Side-chain substitutions in a nanobody against an NTF2 fold immunity protein

The target is a bacterial NTF2 fold immunity protein domain-containing protein.

Target sequence: MSHTNLAKETLLQFMQAMYTWERKATRSLRNKPYKEMLKDELATIFDQFCTSKKTLRAREESLSVRFPFDYKLETHPIVDEEHDGNQAYFYIKENRSGIETLYRFQMVFQKGKWWIDKKEWLDDGKWINSSL

Starting nanobody, numbered sequentially along the chain: EVQLLESGGGEVQPGGSLRLSCAASGFTFSSRLMSWYRQAPGKQREWVSTILLSGYPVYAESVKGRFTISRDNAKNTLYLQMSSLRAEDTAVYYCATADAMSGDLLEEDMDYWGQGTLVTVKP

Computed backbone of the complex, before any changes:
Amino acid sequence: MSHTNLAKETLLQFMQAMYTWERKATRSLRNKPYKEMLKDELATIFDQFCTSKKTLRAREESLSVRFPFDYKLETHPIVDEEHDGNQAYFYIKENRSGIETLYRFQMVFQKGKWWIDKKEWLDDGKWINSSL
Amino acid sequence: EVQLLESGGGEVQPGGSLRLSCAASGFTFSSRLMSWYRQAPGKQREWVSTILLSGYPVYAESVKGRFTISRDNAKNTLYLQMSSLRAEDTAVYYCATADAMSGDLLEEDMDYWGQGTLVTVKP
């Protein structure tokens, strides 16, 4: 059962939700009542799109945001993809001030739905685990 | 059965260029990632470059900007164009392949290996 379009759409929807959250967070994290709201919103995004791995979801606790943002679609293109049944990889290129990084998102199909299960970046031939 | 056969090695002066080829047979070439590794005398084999299924290339930092990996799926052939060669690039160069869903791009994750071709960059 391959629904590659659905896996890609799930990843893109996640990235769009995260980008929206990042823009809110960058304006609002200093304000204590907004901090709790932003924490809840991030948890909701992760519950909707991600498996329950703690290392994957570590950003729920840190609430970190950086500029340029991590999930702006127009600056984070999918440059390759692979799929095999209930698993898919999407490769996303990031250029941050002339430094190129290749990310890999692993998607898994479980319980009738695609989920993000892993994010990694490539360092000299080795895939290094990352949080979302 | 699965065969990977490298060619194009030889001696060059520093700053020179060589093009390596790897002829592949016995598997569906277009459905697998293809990599180059190298092993200098007395050292562990190290990853050089990988080309992904759609042709996206990745490189070790030591060769970035000097080496270009490419594939010709119609000819079942992998290439490595090497330029600005240095004495440190002297090694036996190996072609390797793995399923795209395998682990790291390091040697322990490759399924099949070629016999290697020697590149010598004179000091």

Every structure and outcome described here is a model prediction, not an experimental result.

The first mutant carries Y56N in the binder's CDR2, where the tyrosine rests against target V79, K93 and L102. Given this substitution, predicted binding drops, and the starting design remains the parent sequence. The mutant cannot be placed reliably on the target, so its contacts are unknown. Asparagine is probably too short and polar to cover the surface under the ring.

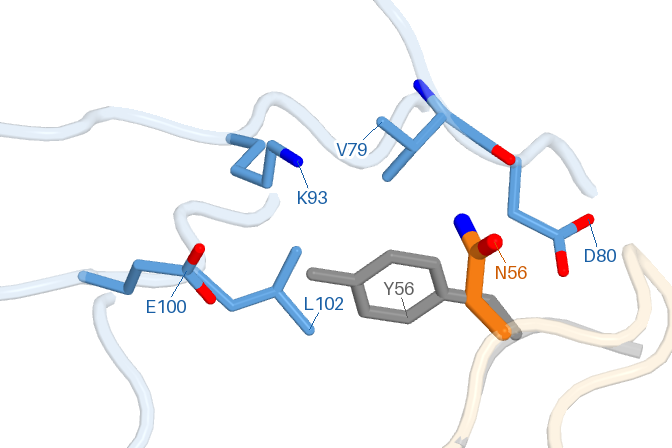
Y56N overlaid on the parent pose near target V79, D80, K93, E100 and L102, with the old side chain gray, the new one orange and target residues blue. In every panel, a dashed line is a polar contact in that particular model; the discussion ignores those that don't recur across predictions.

G103L adds a side chain to a CDR3 glycine that only grazes target R104 and W127. It seems to hurt modelled binding, and glycine stays. No dependable pose emerges. The loop may need the flexibility or small size of glycine even where direct contact is minimal.

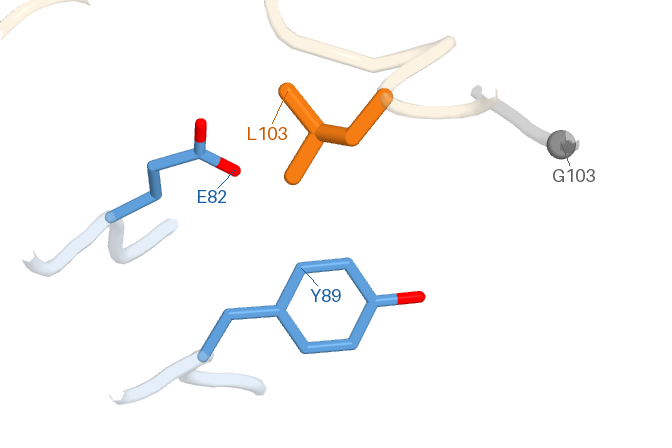
G103L overlaid on the parent pose, with target E82 and Y89.

S54R replaces a CDR2 serine that hydrogen-bonds to target D80 through both backbone and side chain. It appears highly beneficial to predicted binding and enters the parent sequence. Arginine keeps the backbone bond and lies against target D80 and E81, while binder G55 and Y56 gain backbone hydrogen bonds to D80. A long, positive side chain plausibly suits this acidic strand and helps the loop settle onto it.

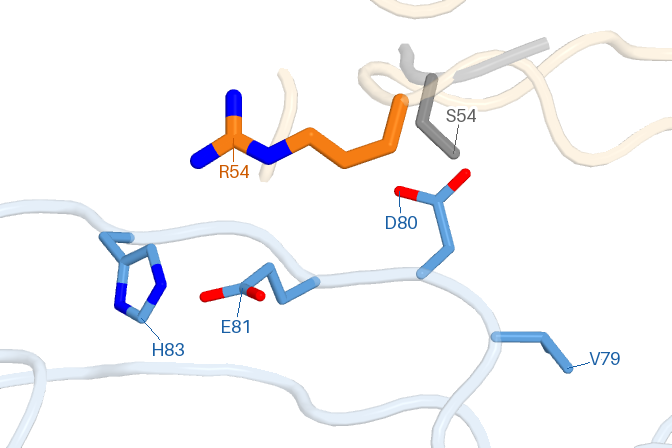
S54R beside target V79, D80, E81 and H83.

F29L changes a CDR1 residue with no persistent target contact. The calculations indicate that it favors complex formation, and it is carried forward. Leucine also stays off the target, and binder A100 loses its contact with target E82. The contacts do not explain the gain.

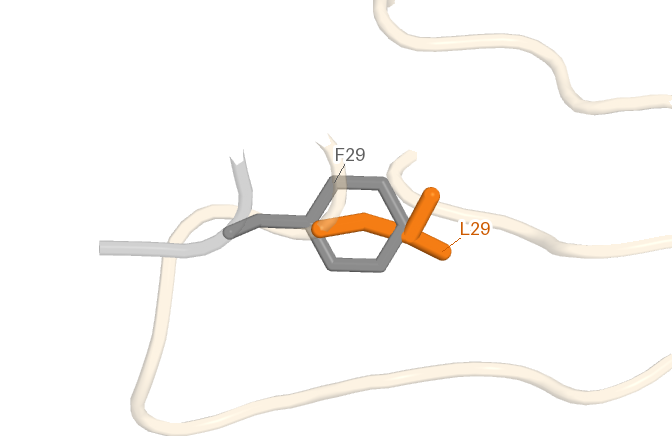
F29L, with no target residue near enough to draw.

Y56F removes the hydroxyl from the CDR2 tyrosine, which now touches target V79, D80 and L102 and bonds to D80 through its backbone. According to the structural model, binding decreases, so tyrosine is retained. Phenylalanine preserves these interactions and adds contact with target K93, leaving no evident cause. The hydroxyl may suit the polar surroundings, although no hydrogen bond from it to the target is seen.

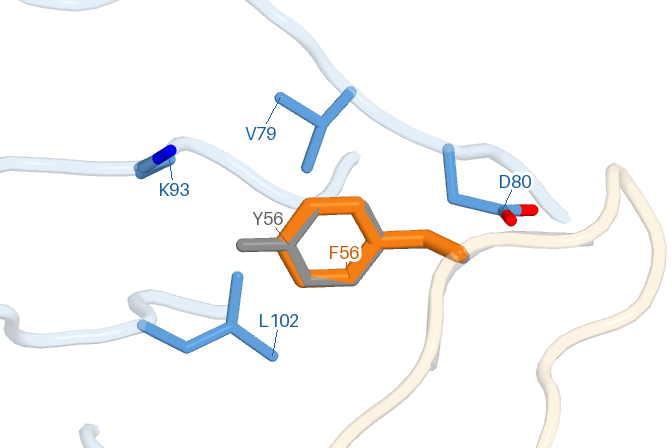
Y56F with target V79, D80, K93 and L102.

D104Y alters a CDR3 aspartate that sits against target K126 and hydrogen-bonds to the backbone of target W127. The substitution sharply reduces predicted affinity and is set aside. Tyrosine merely brushes W127. Binder L105 loses its backbone bond to target G125, and binder L106 shifts from G125 to K126. The aspartate likely holds this stretch of CDR3 in register with the target backbone.

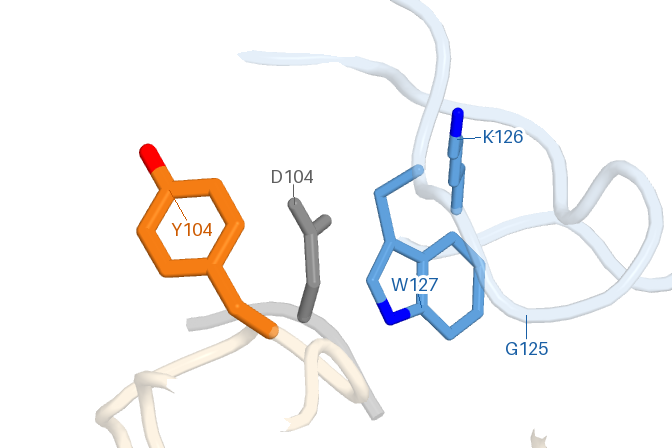
D104Y with target G125, K126 and W127.

M101I changes a CDR3 methionine that contacts target E82, D84, Q87, A88 and Y89 and makes a backbone hydrogen bond to E82. Computed binding falls, and methionine stays. Isoleucine still touches E82, D84 and Y89 but loses Q87, A88 and the hydrogen bond. Its shorter side chain, branched close to the backbone, probably cannot reach as far along the strands.

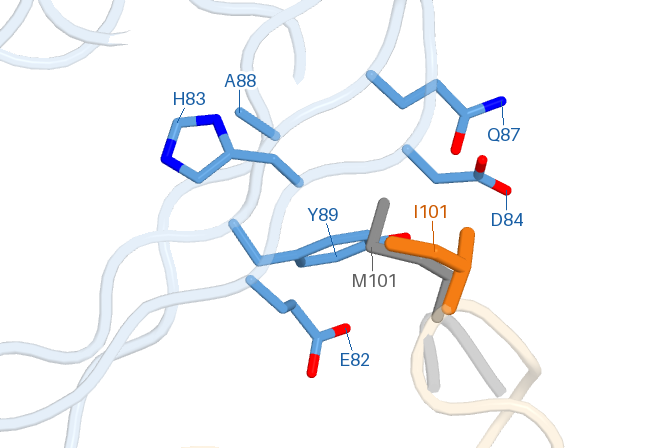
M101I among target E82, H83, D84, Q87, A88 and Y89.

R54Y replaces the CDR2 arginine, which in the current parent sequence lies against target D80 and bonds to it through the backbone. The change seems to hurt predicted binding and is not kept. Tyrosine maintains both interactions and also touches target E81. This suggests that bulk alone cannot replace a positive charge beside these acidic residues.

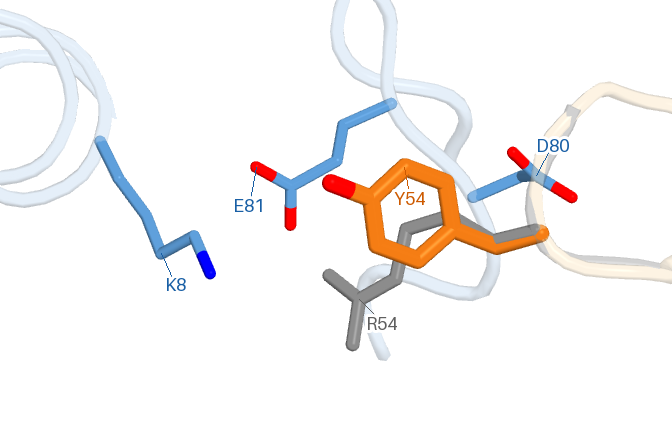
R54Y with target K8, D80 and E81.

D109S removes a negative charge from a CDR3 position that has no lasting contact with the target. It appears beneficial to modelled binding and joins the parent sequence. Serine makes no lasting contact either, so the interface offers no direct explanation. Weaker repulsion from the target's acidic surface is one possibility, and a change in loop shape is another.

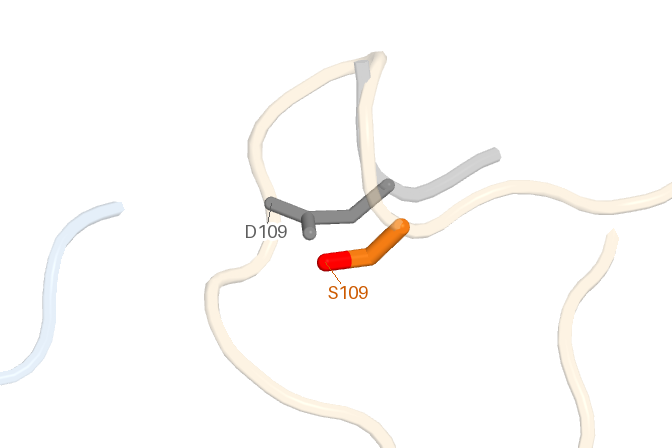
D109S, with no target residue within drawing range.

M101F puts a ring in place of the CDR3 methionine, here touching target E82, H83, Q87, A88 and Y89, with a backbone bond to E82. The calculations indicate a roughly neutral effect on complex formation, and the parent sequence is unchanged. Phenylalanine keeps all of these interactions and adds target D84. Unlike isoleucine, it seems to have the reach to cover the same patch as methionine.

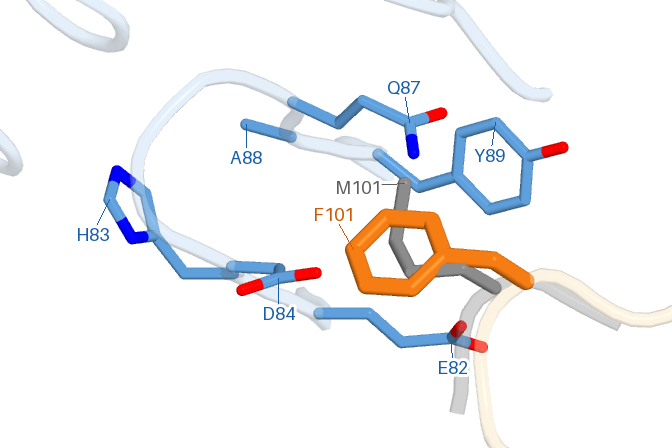
M101F among target E82, H83, D84, Q87, A88 and Y89.

R54S restores serine in CDR2, where arginine now contacts target D80 and E81, with a backbone bond to D80 and a salt bridge to E81. According to the model, binding decreases greatly, so arginine remains. Serine hydrogen-bonds to D80 through backbone and side chain but does not engage E81. Together with the tyrosine mutant, this points to charge pairing as the likely advantage of arginine.

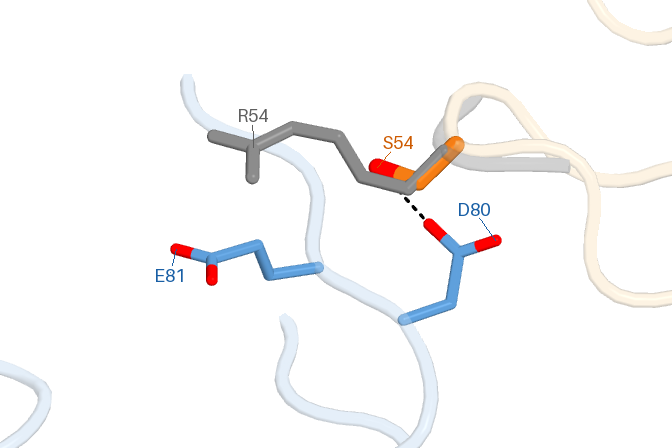
R54S beside target D80 and E81.

V58L lengthens a CDR2 valine that leans on target L122. The substitution strongly reduces predicted affinity and is dropped. Leucine touches target L102 as well as L122, so lost contact is not the explanation. The space may fit only a compact side chain, or the binder's strand may benefit from valine's preference for an extended backbone.

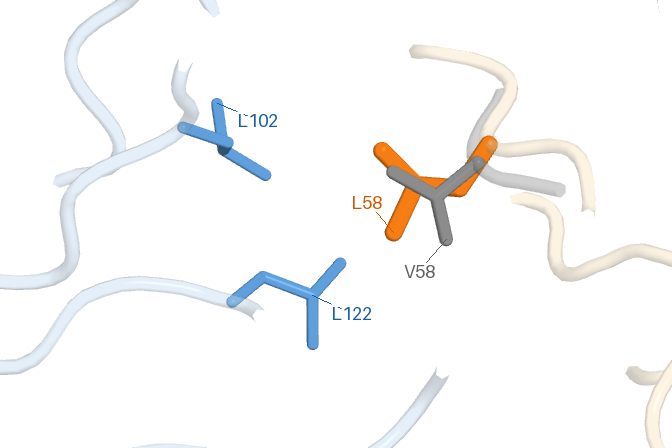
V58L with target L102 and L122.

A100T enlarges a CDR3 alanine that touches target E82. Expected binding stays about level, and alanine is retained. Threonine has no stable target contact, and binder M101 loses its backbone bond to E82 and its contacts with target Q87 and A88. Binder S102 meanwhile gains a backbone hydrogen bond to target R104, which may offset those losses.

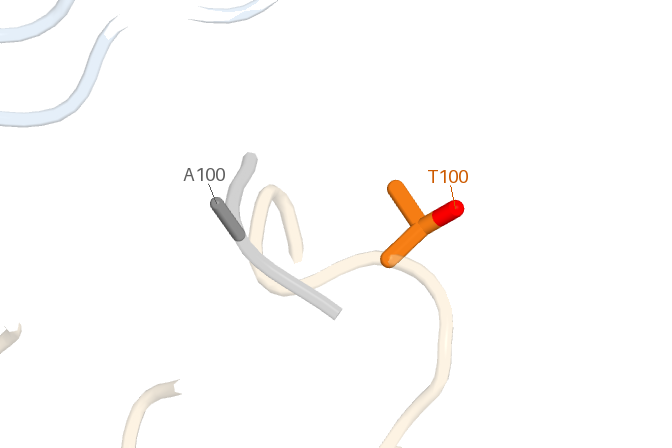
A100T with the parent binder overlaid on the mutant pose and no target residue near enough to draw.

D104V puts a nonpolar side chain in place of the CDR3 aspartate that contacts target K126 and bonds to the target W127 backbone. It seems to hurt computed binding, and aspartate stays. Valine still touches K126 and forms a backbone-to-backbone bond with W127, but binder L105 loses both its hydrogen bond and its packing with target G125. Tyrosine cost that same bond, supporting the idea that aspartate positions its neighbor.

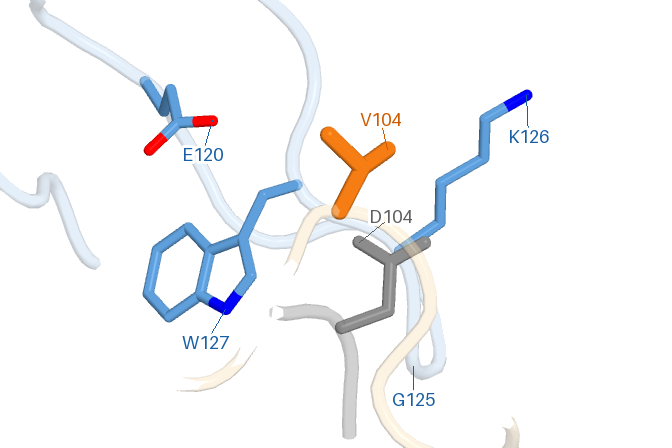
D104V with target E120, G125, K126 and W127.

Y56R exchanges the CDR2 tyrosine, which lies over target V79, D80 and L102, for a flexible, charged residue. It appears highly detrimental to predicted binding and is not adopted. The model finds no reliable placement for this mutant. Although target D80 is close, the position probably needs a ring against the nonpolar V79 and L102 more than it needs a positive charge.

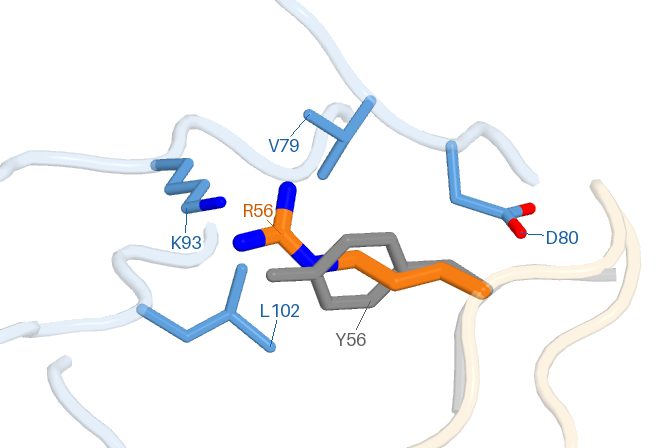
Y56R overlaid on the parent pose, with target V79, D80, K93 and L102.

V58W places a large aromatic group where the CDR2 valine meets target L122. The substitution greatly reduces modelled affinity, and valine is kept. Tryptophan spreads over target E100, T101, L102 and L122, while binder W47 gains contact with L122 and binder L106 with target K126. However, binder Y56 leaves target L102, and binder E61 and M101 lose their backbone bonds to target D124 and E82, respectively. The extra bulk likely shifts the binder out of its preferred seating.

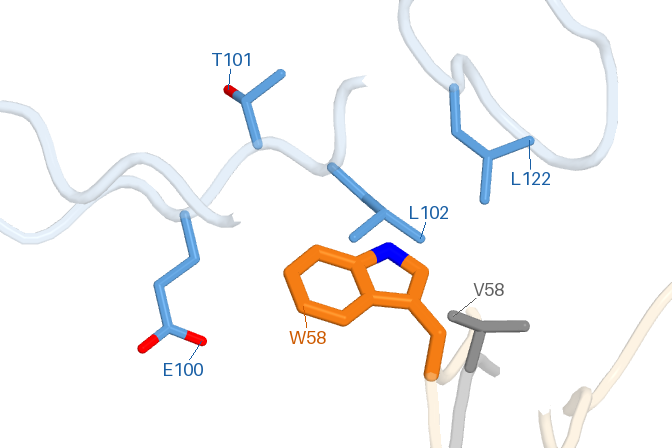
V58W with target E100, T101, L102 and L122.

G103F adds a ring to the CDR3 glycine that lightly touches target R104 and W127. The calculations indicate that it strongly disfavors complex formation, so the parent sequence stands. Phenylalanine engages those residues no more closely. Binder M101 loses its backbone bond to target E82 and its contact with target A88, and binder D104 parts from target K126. As with leucine, a bulky side chain here probably distorts the loop.

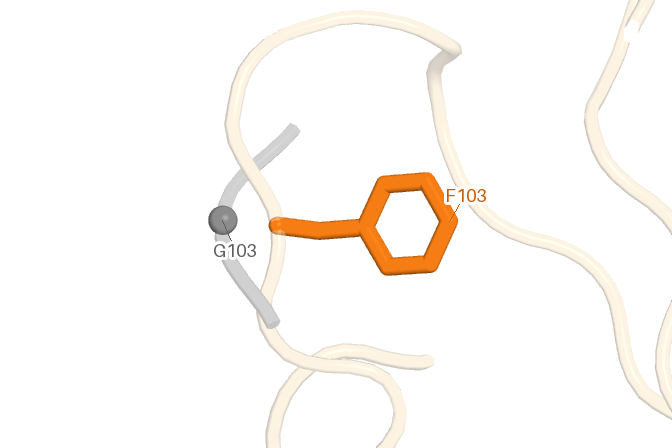
G103F, with no target residue close enough to show.

The best design of the series carries F29L, S54R and D109S. It has a confidently modelled interface and is predicted to bind far better than the starting nanobody.

Final sequence: EVQLLESGGGEVQPGGSLRLSCAASGFTLSSRLMSWYRQAPGKQREWVSTILLRGYPVYAESVKGRFTISRDNAKNTLYLQMSSLRAEDTAVYYCATADAMSGDLLEESMDYWGQGTLVTVKP

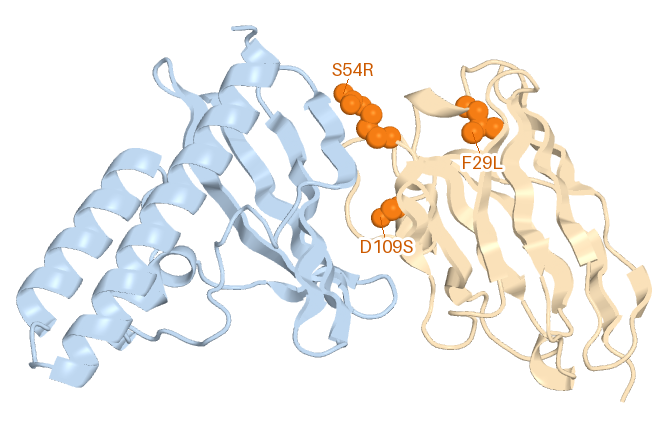
The whole final complex, with the target pale blue, the binder pale orange and the side chains from F29L, S54R and D109S as orange spheres.

The predictions favor a binder that sets CDR2 against the target's acidic strand and runs CDR3 along target G125 to W127. In CDR2, they favor arginine at 54 to pair with target E81, backbone hydrogen bonds from 54 to 56 onto target D80, tyrosine at 56 over target V79 and L102, and a compact valine at 58 against target L122. In CDR3, they favor a nonpolar side chain with reach at 101, either methionine or phenylalanine, along with glycine at 103 and aspartate at 104, which seems to keep binder L105 bonded to target G125. Away from the interface, binder L29 and S109 are preferred for reasons the contacts do not reveal.

The predictions argue against serine or tyrosine at binder position 54, asparagine, arginine or even phenylalanine at 56, added bulk at 58 or 103, isoleucine at 101, and tyrosine or valine at 104. Extra contacts alone are a poor guide, since several mutants touch more of the target yet are predicted to bind less well.